Client: The target is a DUF4440 domain-containing protein from Cytophagales: MKMYNLYFQNLVKASTSRIILRTQLVALCTCFCLTFGMGQTAKQKQEGLARSSKLFQALEKRDSLLFELAFNQQNAKGTDSLLHEDFEFYHDQGGLTDSKEKFLGKFKSTSGAKYKPLRKLQKNTLQLFPLYDRGKLYGLIQKGIHEFYMVDSAQKAHLTGSAKFTHLWIKQEDRWCLKRVLSYDHQEAKKD

The starting nanobody is: QVQLQESGGGLVQAGGSLRLSCAASGGIDSGYFMGWFRQAPGKEREFVAASYWIGFNIYYADSVRGRFTISRDNAKNTVYLEMNSLKPEDTAVYYCAAQDPTSKYQRPADAYDFWGQGTQVTVSS

Computed backbone of the complex, before any changes:
């Protein structure tokens, strides 16, 4: 980032040929944005932990495990092992579930169900922000966008909706335990 | 066969609250879409709310958003409609409905395959 600013500033101080070059670079950047560069703005907005970091990759796996157990399978025992004792779930349309027991008590295993739920994390939306107390990592804020599908008996997935999420993970000993789930800005799948 | 049974209807004053319940039986599982519809005299049956799975997929008609809360208990095969801040215009027969989850259409009544008998909700001014 700093290198690009210095490069452009040096070009601005240049002769007429450098001014023409800068004008062509701006035009080329605009053309690339119109044809090729649309995804770069979204991809370059990665905030928080780098995707290559060991911690990011570990929590990406834990995110996948969470939704495989809690959403796809509705596996109460498996999900319980991921939850903090003081777990709460906040839904912008479904309200507050203020205990782990209430949350898990509504589960019914999808094993043998004709139609199955499926959650997919929207690519490149996961962000992780570490939380420190006097230099010690004690938690993580995890946020992103996910999509919800129903999978039919022919294994075809049908989009049902999407939402933004923010999760609070707390480090307990050598485990990450989910303490808060915030599900918000819920969007219906397109009808018609 | 899927059977749906509503309960909890009644008479309530404007500004009041009611909770409707719909118990499903006959082979319904967590894959079915569960919804609430209502029909006032002389009007078409209209969508109120629908819920899938453990509360991640919830939809409301604009006229009830913020006042009504749909919830689902998959362990009991039961869907609920908690109605707050009731208005006289909410007076209707409320129907529980279920559909095969392969449909992308959650609001049209003709997308729903199974219907309850209905429960009357009357909101007095």
């Amino acid at each position: 980032m700093k290198m690009y600013n210095l490069y452009f500033q040096n070009l601005v101080k240049a002769s007429t040929s450098r001014i023409i070059l800068r004008t062509q670079l701006v035009a080329l950047c605009t053309c690339f944005c119109l044809t090729f560069g649309m995804g770069q703005t979204a991809k370059q907005k990665q905030e928080g932990l780098a995707r290559s970091s060991k911690l990011f990759q570990a929590l990406e796996k834990r995110d996948s495990l969470l939704f495989e157990l809690a959403f796809n399978q509705q596996n109460a025992k498996g999900t319980d092992s991921l939850l903090h004792e003081d777990f709460e779930f906040y839904h912008d349309q479904g309200g507050l579930t203020d205990s782990k027991e209430k949350f898990l008590g509504k589960f019914k295993s999808t094993s043998g169900a004709k139609y199955k739920p499926l959650r997919k994390l929207q690519k490149n939306t996961l962000q992780l922000f570490p939380l420190y107390d006097r230099g010690k990592l004690y938690g993580l804020i995890q946020k992103g966008i996910h999509e919800f599908y129903m999978v039919d008996s022919a294994q075809k997935a049908h989009l049902t909706g999407s939402a933004k999420f923010t999760h609070l993970w707390i480090k307990q000993e050598d485990r990450w335990c989910l303490k808060r789930v915030l599900s918000y800005d819920h969007q219906e799948a397109k009808k018609d | 066969q899927v059977q749906l049974q509503e309960s909890g209807g009644g008479l309530v004053q404007a500004g009041g609250s009611l909770r409707l319940s719909c118990a499903a039986s006959g082979g319904i599982d967590s894959g079915y879409f569960m919804g609430w519809f209502r029909q006032a005299p002389g009007k078409e049956r209209e969508f109120v709310a629908a819920s899938y799975w453990i509360g991640f997929n919830i939809y409301y008609a604009d006229s009830v958003r913020g006042r009504f809360t749909i919830s689902r208990d998959n362990a009991k095969n039961t869907v609920y409609l908690e109605m707050n801040s009731l208005k006289p215009e909410d007076t209707a027969v409320y129907y529980c409905a279920a559909q095969d989850p392969t449909s992308k259409y959650q609001r049209p009544a003709d997308a729903y395959d199974f219907w309850g008998q209905g429960t009357q909700v009357t909101v007095s001014s």

Consultant: All structures here are generated by a model, and the effects on binding are predicted from them, not measured.

Client: Numbering each chain sequentially, what does phenylalanine in place of the binder's Trp53, in CDR2, do?

Consultant: The variant ranks about the same, so the starting design stays. The smaller ring still rests against target Phe71 and Pro117, and trades Lys116 for Met150. This suggests that tryptophan's full bulk is dispensable.

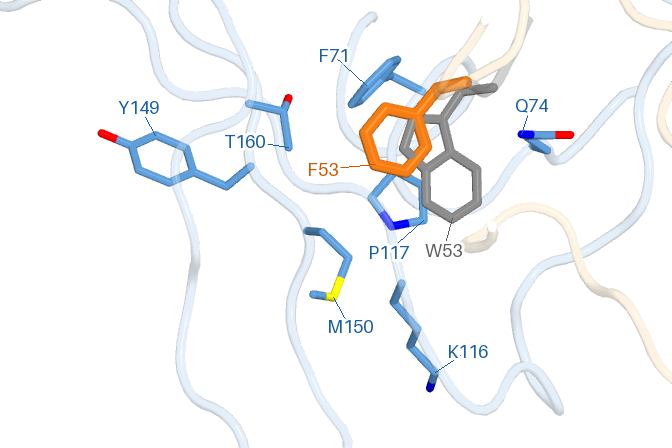
Phenylalanine in place of Trp53, with the old side chain gray, the new one orange, and target residues including Phe71, Pro117 and Met150 blue. The close-ups each come from a single predicted structure, whose polar contacts are dashed; the text follows the consensus of the predictions, so the two can differ.

Client: What about valine in place of Asp29 in CDR1, with threonine in place of Trp53 and tryptophan in place of Ile54 in CDR2?

Consultant: It ranks far lower, and the model cannot place it reliably. Asp29 ordinarily hydrogen-bonds to the target's Lys114 backbone, while Trp53 and Ile54 meet target Phe71 and Phe107 respectively. Polar and hydrophobic contacts may both suffer, but no replacement can be singled out.

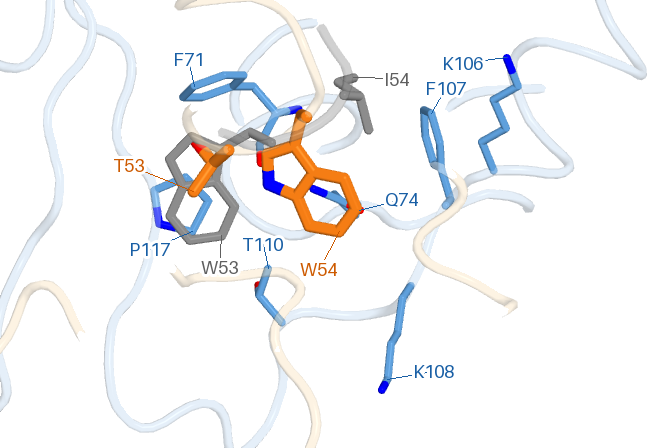
Tryptophan in place of Ile54 and threonine in place of Trp53, overlaid on the earlier pose near target Phe71, Phe107 and Pro117.

Client: And serine in place of Gly31 in CDR1, plus glycine in place of Lys104 and glutamate in place of Asp113 in CDR3?

Consultant: The modelled interaction gets stronger, making this the best design so far. Gly31 and Lys104 only graze the target, whereas Ser31 hydrogen-bonds to its Tyr115 backbone and Gly104 pairs backbone to backbone with its Ala189. Position 113 has no lasting contact either way. The added hydroxyl and glycine's flexibility may both help, though the binder also shifts, gaining and losing hydrogen bonds elsewhere.

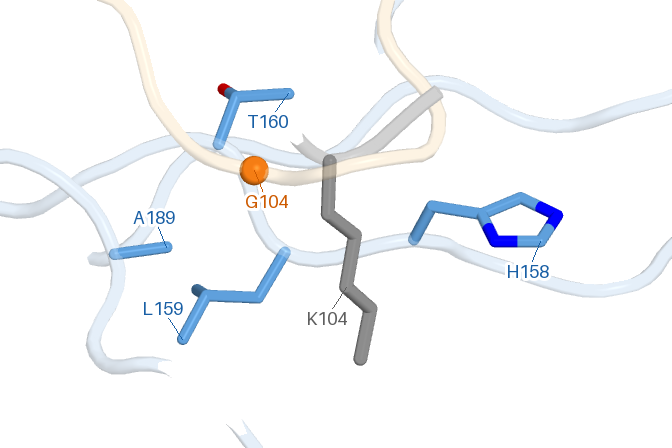
Glycine in place of Lys104, near target His158, Thr160 and Ala189.

Client: How does threonine in place of the new Ser31 fare?

Consultant: It is expected to reduce affinity. Threonine lies against target Tyr115 and Met150 but lacks serine's hydrogen bond to the Tyr115 backbone. Its extra methyl group probably keeps the hydroxyl from lining up.

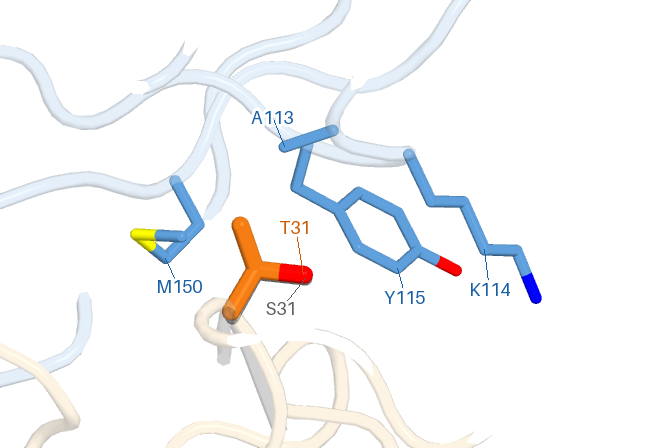
Threonine in place of Ser31, beside target Lys114, Tyr115 and Met150.

Client: Suppose the binder has leucine in place of both Phe33 and Phe56, and valine in place of Pro101, one change in each CDR?

Consultant: By the model, it is far less likely to bind, and no dependable pose emerges. In the best design so far, Phe33 meets target Thr160, Phe56 meets target Phe71, and Pro101 sits against target Tyr115 and Met150. All the replacements are hydrophobic, so altered shape or loop stiffness may be the trouble.

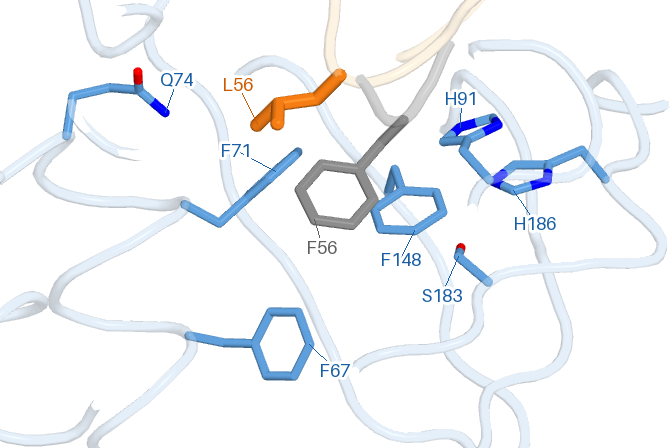
Leucine in place of Phe56, superimposed on the earlier pose near target Phe71, His91 and Phe148.

Client: What comes of histidine in place of Gly55 in CDR2, with valine in place of Asp100 and phenylalanine in place of both Pro101 and Pro108 in CDR3?

Consultant: These are predicted to diminish binding sharply, leaving the pose uncertain. Gly55 and Pro108 only skim the target beforehand, but Asp100 and Pro101 both engage its Tyr115. Adding several bulky rings while removing two prolines could crowd the interface or reshape CDR3.

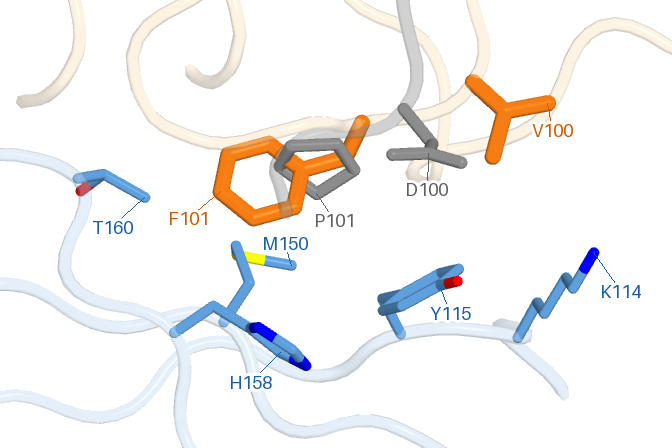
Phenylalanine in place of Pro101 and valine in place of Asp100, with target Tyr115, Met150 and His158.

Client: What about valine in place of Phe33, glycine in place of Trp53, proline in place of Asp100 and serine in place of Tyr105, across all three CDRs?

Consultant: This variant ranks far higher and becomes the best design so far. Pro100 loses aspartate's hydrogen bond to target Tyr115 but stays against it, and proline generally suits an aromatic face. Ser105 swaps tyrosine's packing for a hydrogen bond to the target's Lys190 backbone. Val33 gives up target Thr160, while position 53 only brushes target Lys108 before and after. Trimming large side chains may let the loops settle better, but the credit belongs to the whole set.

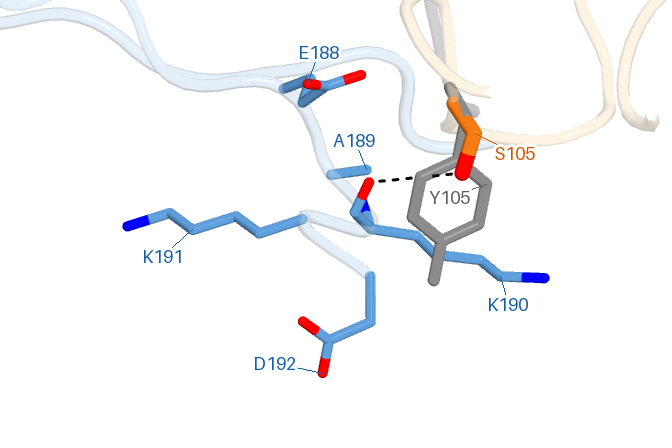
Serine in place of Tyr105, alongside target residues Glu188 to Asp192.

Client: From there, how do alanine in place of Ser30 and threonine in place of Ser31 in CDR1 do, with isoleucine in place of Tyr52 in CDR2?

Consultant: The modelled interaction gets weaker. Position 30 stays marginal, Ile52 has only a glancing contact where tyrosine leans on target Thr160, and Thr31 again misses the target's Tyr115 backbone. That missing hydrogen bond likely contributes, given threonine's effect alone.

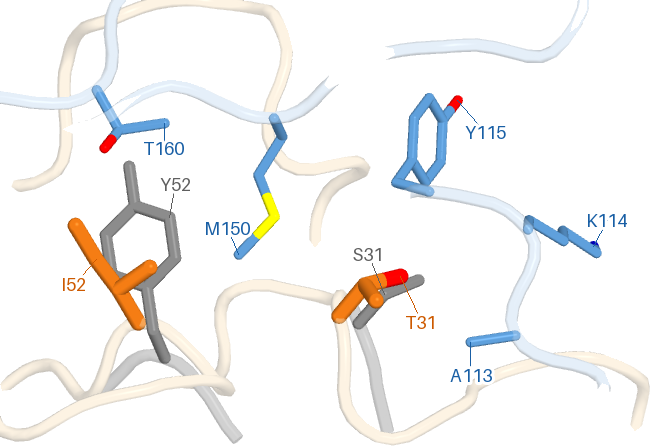
Threonine in place of Ser31 and isoleucine in place of Tyr52, near target Tyr115, Met150 and Thr160.

Client: And alanine in place of Ser31, with asparagine in place of Thr102, lysine in place of Gly104 and tyrosine in place of Gln106 in CDR3?

Consultant: That combination is expected to reduce affinity greatly, and its position on the target is unresolved. Alanine lacks Ser31's bonding hydroxyl. The others may disturb Thr102's fit against target Tyr115 and His158, or the backbone bonds from Gly104 and Gln106 to the target's Glu188 to Lys190 stretch.

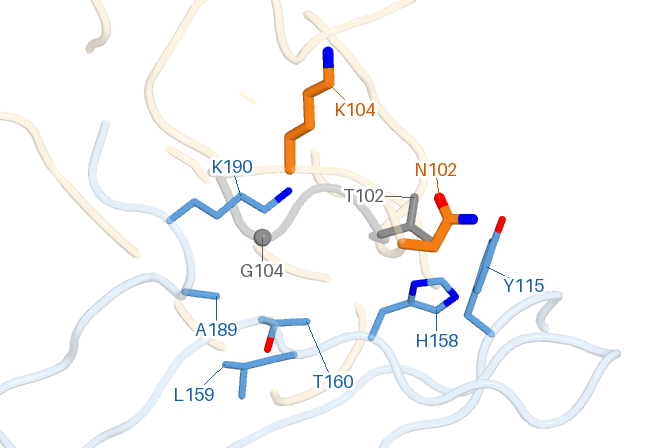
Lysine in place of Gly104 and asparagine in place of Thr102, overlaid on the earlier pose by target Tyr115, His158 and Lys190.

Client: What happens with tryptophan in place of Ser31, tyrosine in place of both Ser103 and Gly104, and phenylalanine in place of Pro108?

Consultant: It ranks much lower, with no trustworthy arrangement. The binder's Ser103 and Pro108 hardly reach the target, but Ser31 and Gly104 hydrogen-bond to its backbone. Large rings plausibly prevent such a close approach.

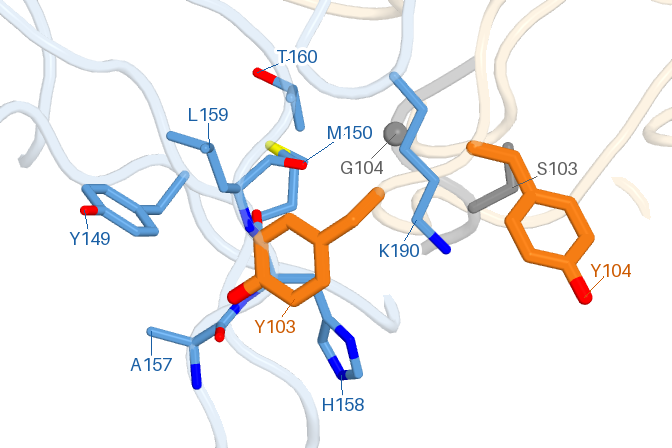
Tyrosine in place of both Gly104 and Ser103, set onto the earlier pose near target His158, Leu159 and Lys190.

Client: How about glutamate in place of Asp29, with phenylalanine in place of Pro101, proline in place of Thr102 and methionine in place of Arg107 in CDR3?

Consultant: The model makes this one much less likely to bind and cannot settle on a pose. Uncharged methionine cannot keep Arg107's salt bridge to target Glu188. The other replacements alter residues that fit around target Lys114 and Tyr115, so several causes are possible.

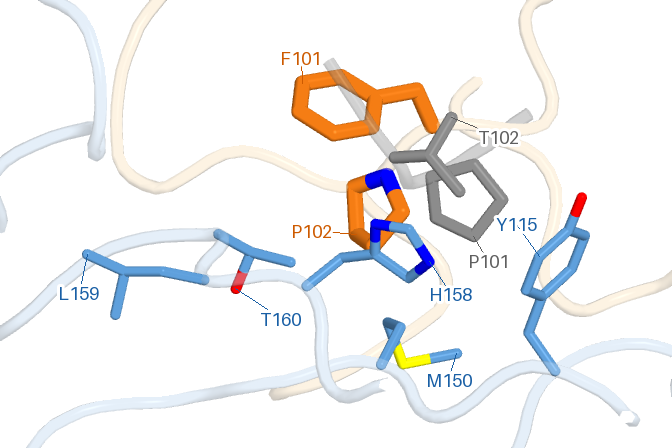
Phenylalanine in place of Pro101 and proline in place of Thr102, superimposed on the earlier pose beside target Tyr115, Met150 and His158.

Client: And threonine in place of Tyr32, leucine in place of Phe56, arginine in place of Ser103 and proline in place of Arg107, spanning the three CDRs?

Consultant: The modelled interaction gets far weaker, with no reliable placement. The variant removes the tyrosine that hydrogen-bonds to target Lys114, the arginine paired with target Glu188, and the ring nestled among target Phe89, Phe103 and Phe107. Any of these losses could matter.

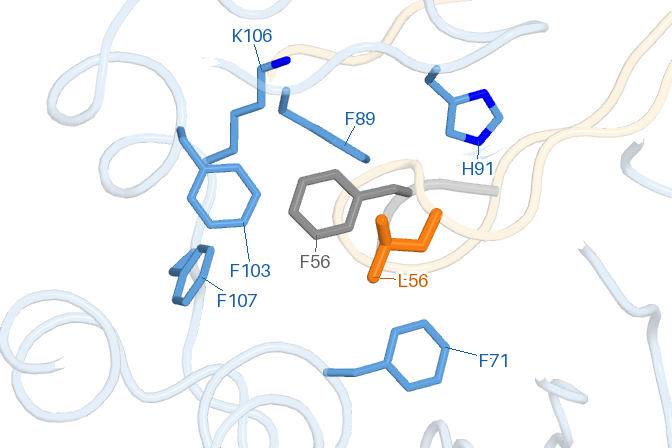
Leucine in place of Phe56, among target Phe89, His91, Phe103 and Phe107.

Client: Within CDR2, what about phenylalanine in place of Tyr52, valine in place of Ile54, lysine in place of Gly55 and isoleucine in place of Phe56?

Consultant: Together they are predicted to diminish binding. Phe52 keeps target Thr160, Val54 exchanges target Thr110 for Phe71, and Lys55 reaches target Lys106. Ile56 retains the backbone bond to target His91 but lies against Phe71, leaving the target's Phe89, Phe103 and Phe107. Losing that aromatic packing is a plausible cause, though it is not isolated.

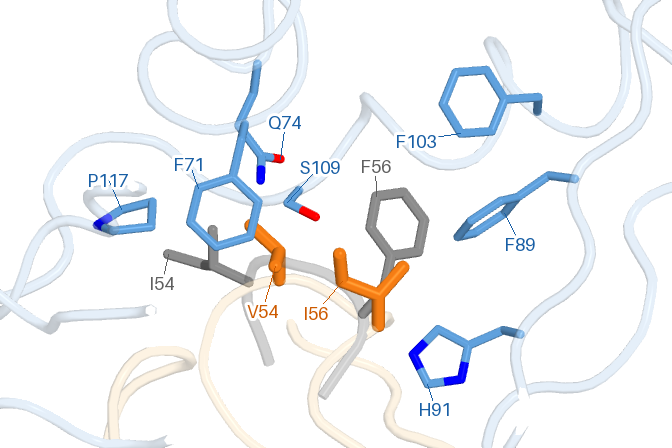
Isoleucine in place of Phe56 and valine in place of Ile54, with target Phe71, Phe89, His91 and Pro117.

Client: What does methionine in place of neighbouring Asn57 do?

Consultant: Predicted affinity is essentially unchanged, so asparagine stays. Methionine rests on target Phe148, which asparagine only brushes along with Thr160 and His186. The extra hydrophobic contact brings no clear benefit.

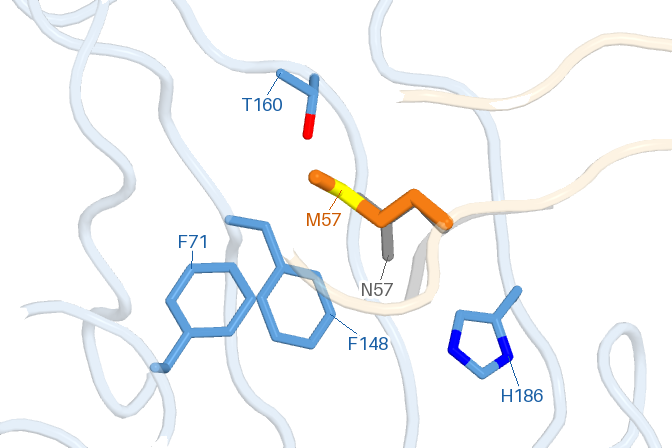
Methionine in place of Asn57, near target Phe148, Thr160 and His186.

Client: And leucine in place of Gln106, in CDR3?

Consultant: It is predicted to boost binding, giving a new best design so far. Local contacts do not explain why: the backbone hydrogen bond to target Glu188 disappears, and leucine only grazes Glu188 and Asp192. The benefit may be indirect, since binder Ile54 gains target Met150 and binder Tyr59 hydrogen-bonds to the target's Gln187 backbone.

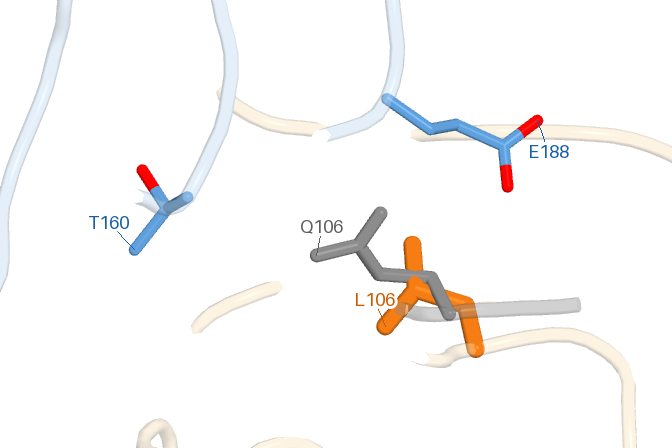
Leucine in place of Gln106, with target Thr160 and Glu188.

Client: What about valine in place of Asp29 on its own?

Consultant: The variant ranks far lower, so aspartate stays. Asp29 sits against target Ala113 and Lys114 and hydrogen-bonds to the latter's backbone, whereas nonpolar valine holds no steady contact. Binder Ser31 also loses its bond to target Tyr115, suggesting that Asp29 helps anchor this part of CDR1.

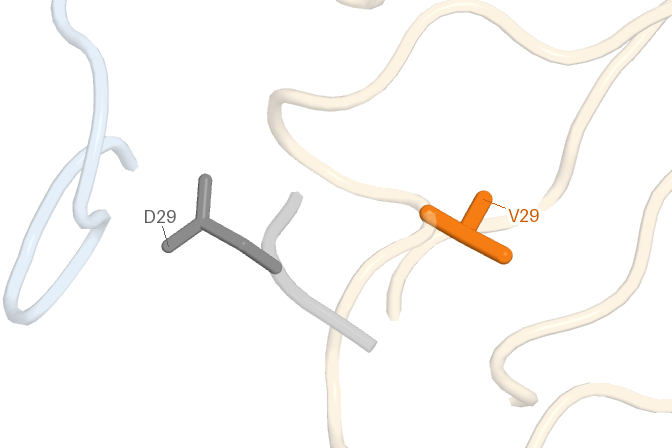
Valine in place of Asp29, with the earlier binder overlaid on the new pose.

Client: Which design is best overall?

Consultant: The variant that introduces Leu106, which ranks far higher than the start and has a confidently predicted interface. It also carries Ser31, Val33, Gly53, Pro100, Gly104, Ser105 and Glu113. Its sequence is: QVQLQESGGGLVQAGGSLRLSCAASGGIDSSYVMGWFRQAPGKEREFVAASYGIGFNIYYADSVRGRFTISRDNAKNTVYLEMNSLKPEDTAVYYCAAQPPTSGSLRPADAYEFWGQGTQVTVSS

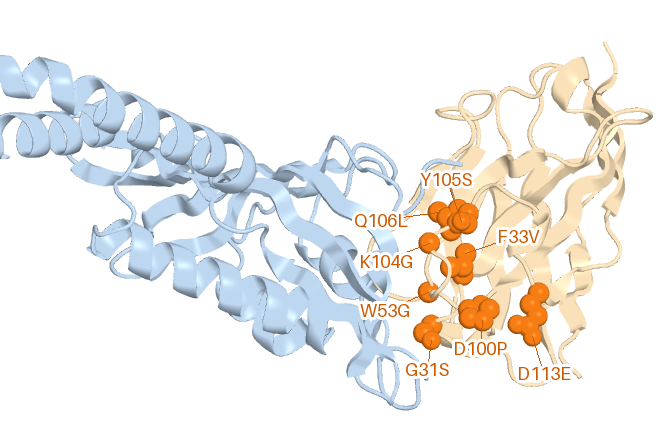
The whole final complex, with the target pale blue, the binder pale orange and side chains that differ from the start as orange spheres.

Client: So what does this target want from a binder?

Consultant: The predictions favor short polar side chains in CDR1, Asp29 and Ser31, bonding to the target backbone at Lys114 and Tyr115. In CDR2 they favor hydrophobic Ile54 against target Pro117 and Met150, and aromatic Phe56 against target Phe89 and Phe103. In CDR3 they favor compact Pro100, Pro101 and Thr102 around target Tyr115, flexible Gly104 beside the target's Lys190 backbone, positive Arg107 opposite target Glu188, and leucine at 106.

They most clearly disfavor valine at binder position 29 and threonine at 31. Bulky residues at 101 or 104, and losing Phe56 or Arg107, also look worth avoiding, though that evidence comes only from combined replacements.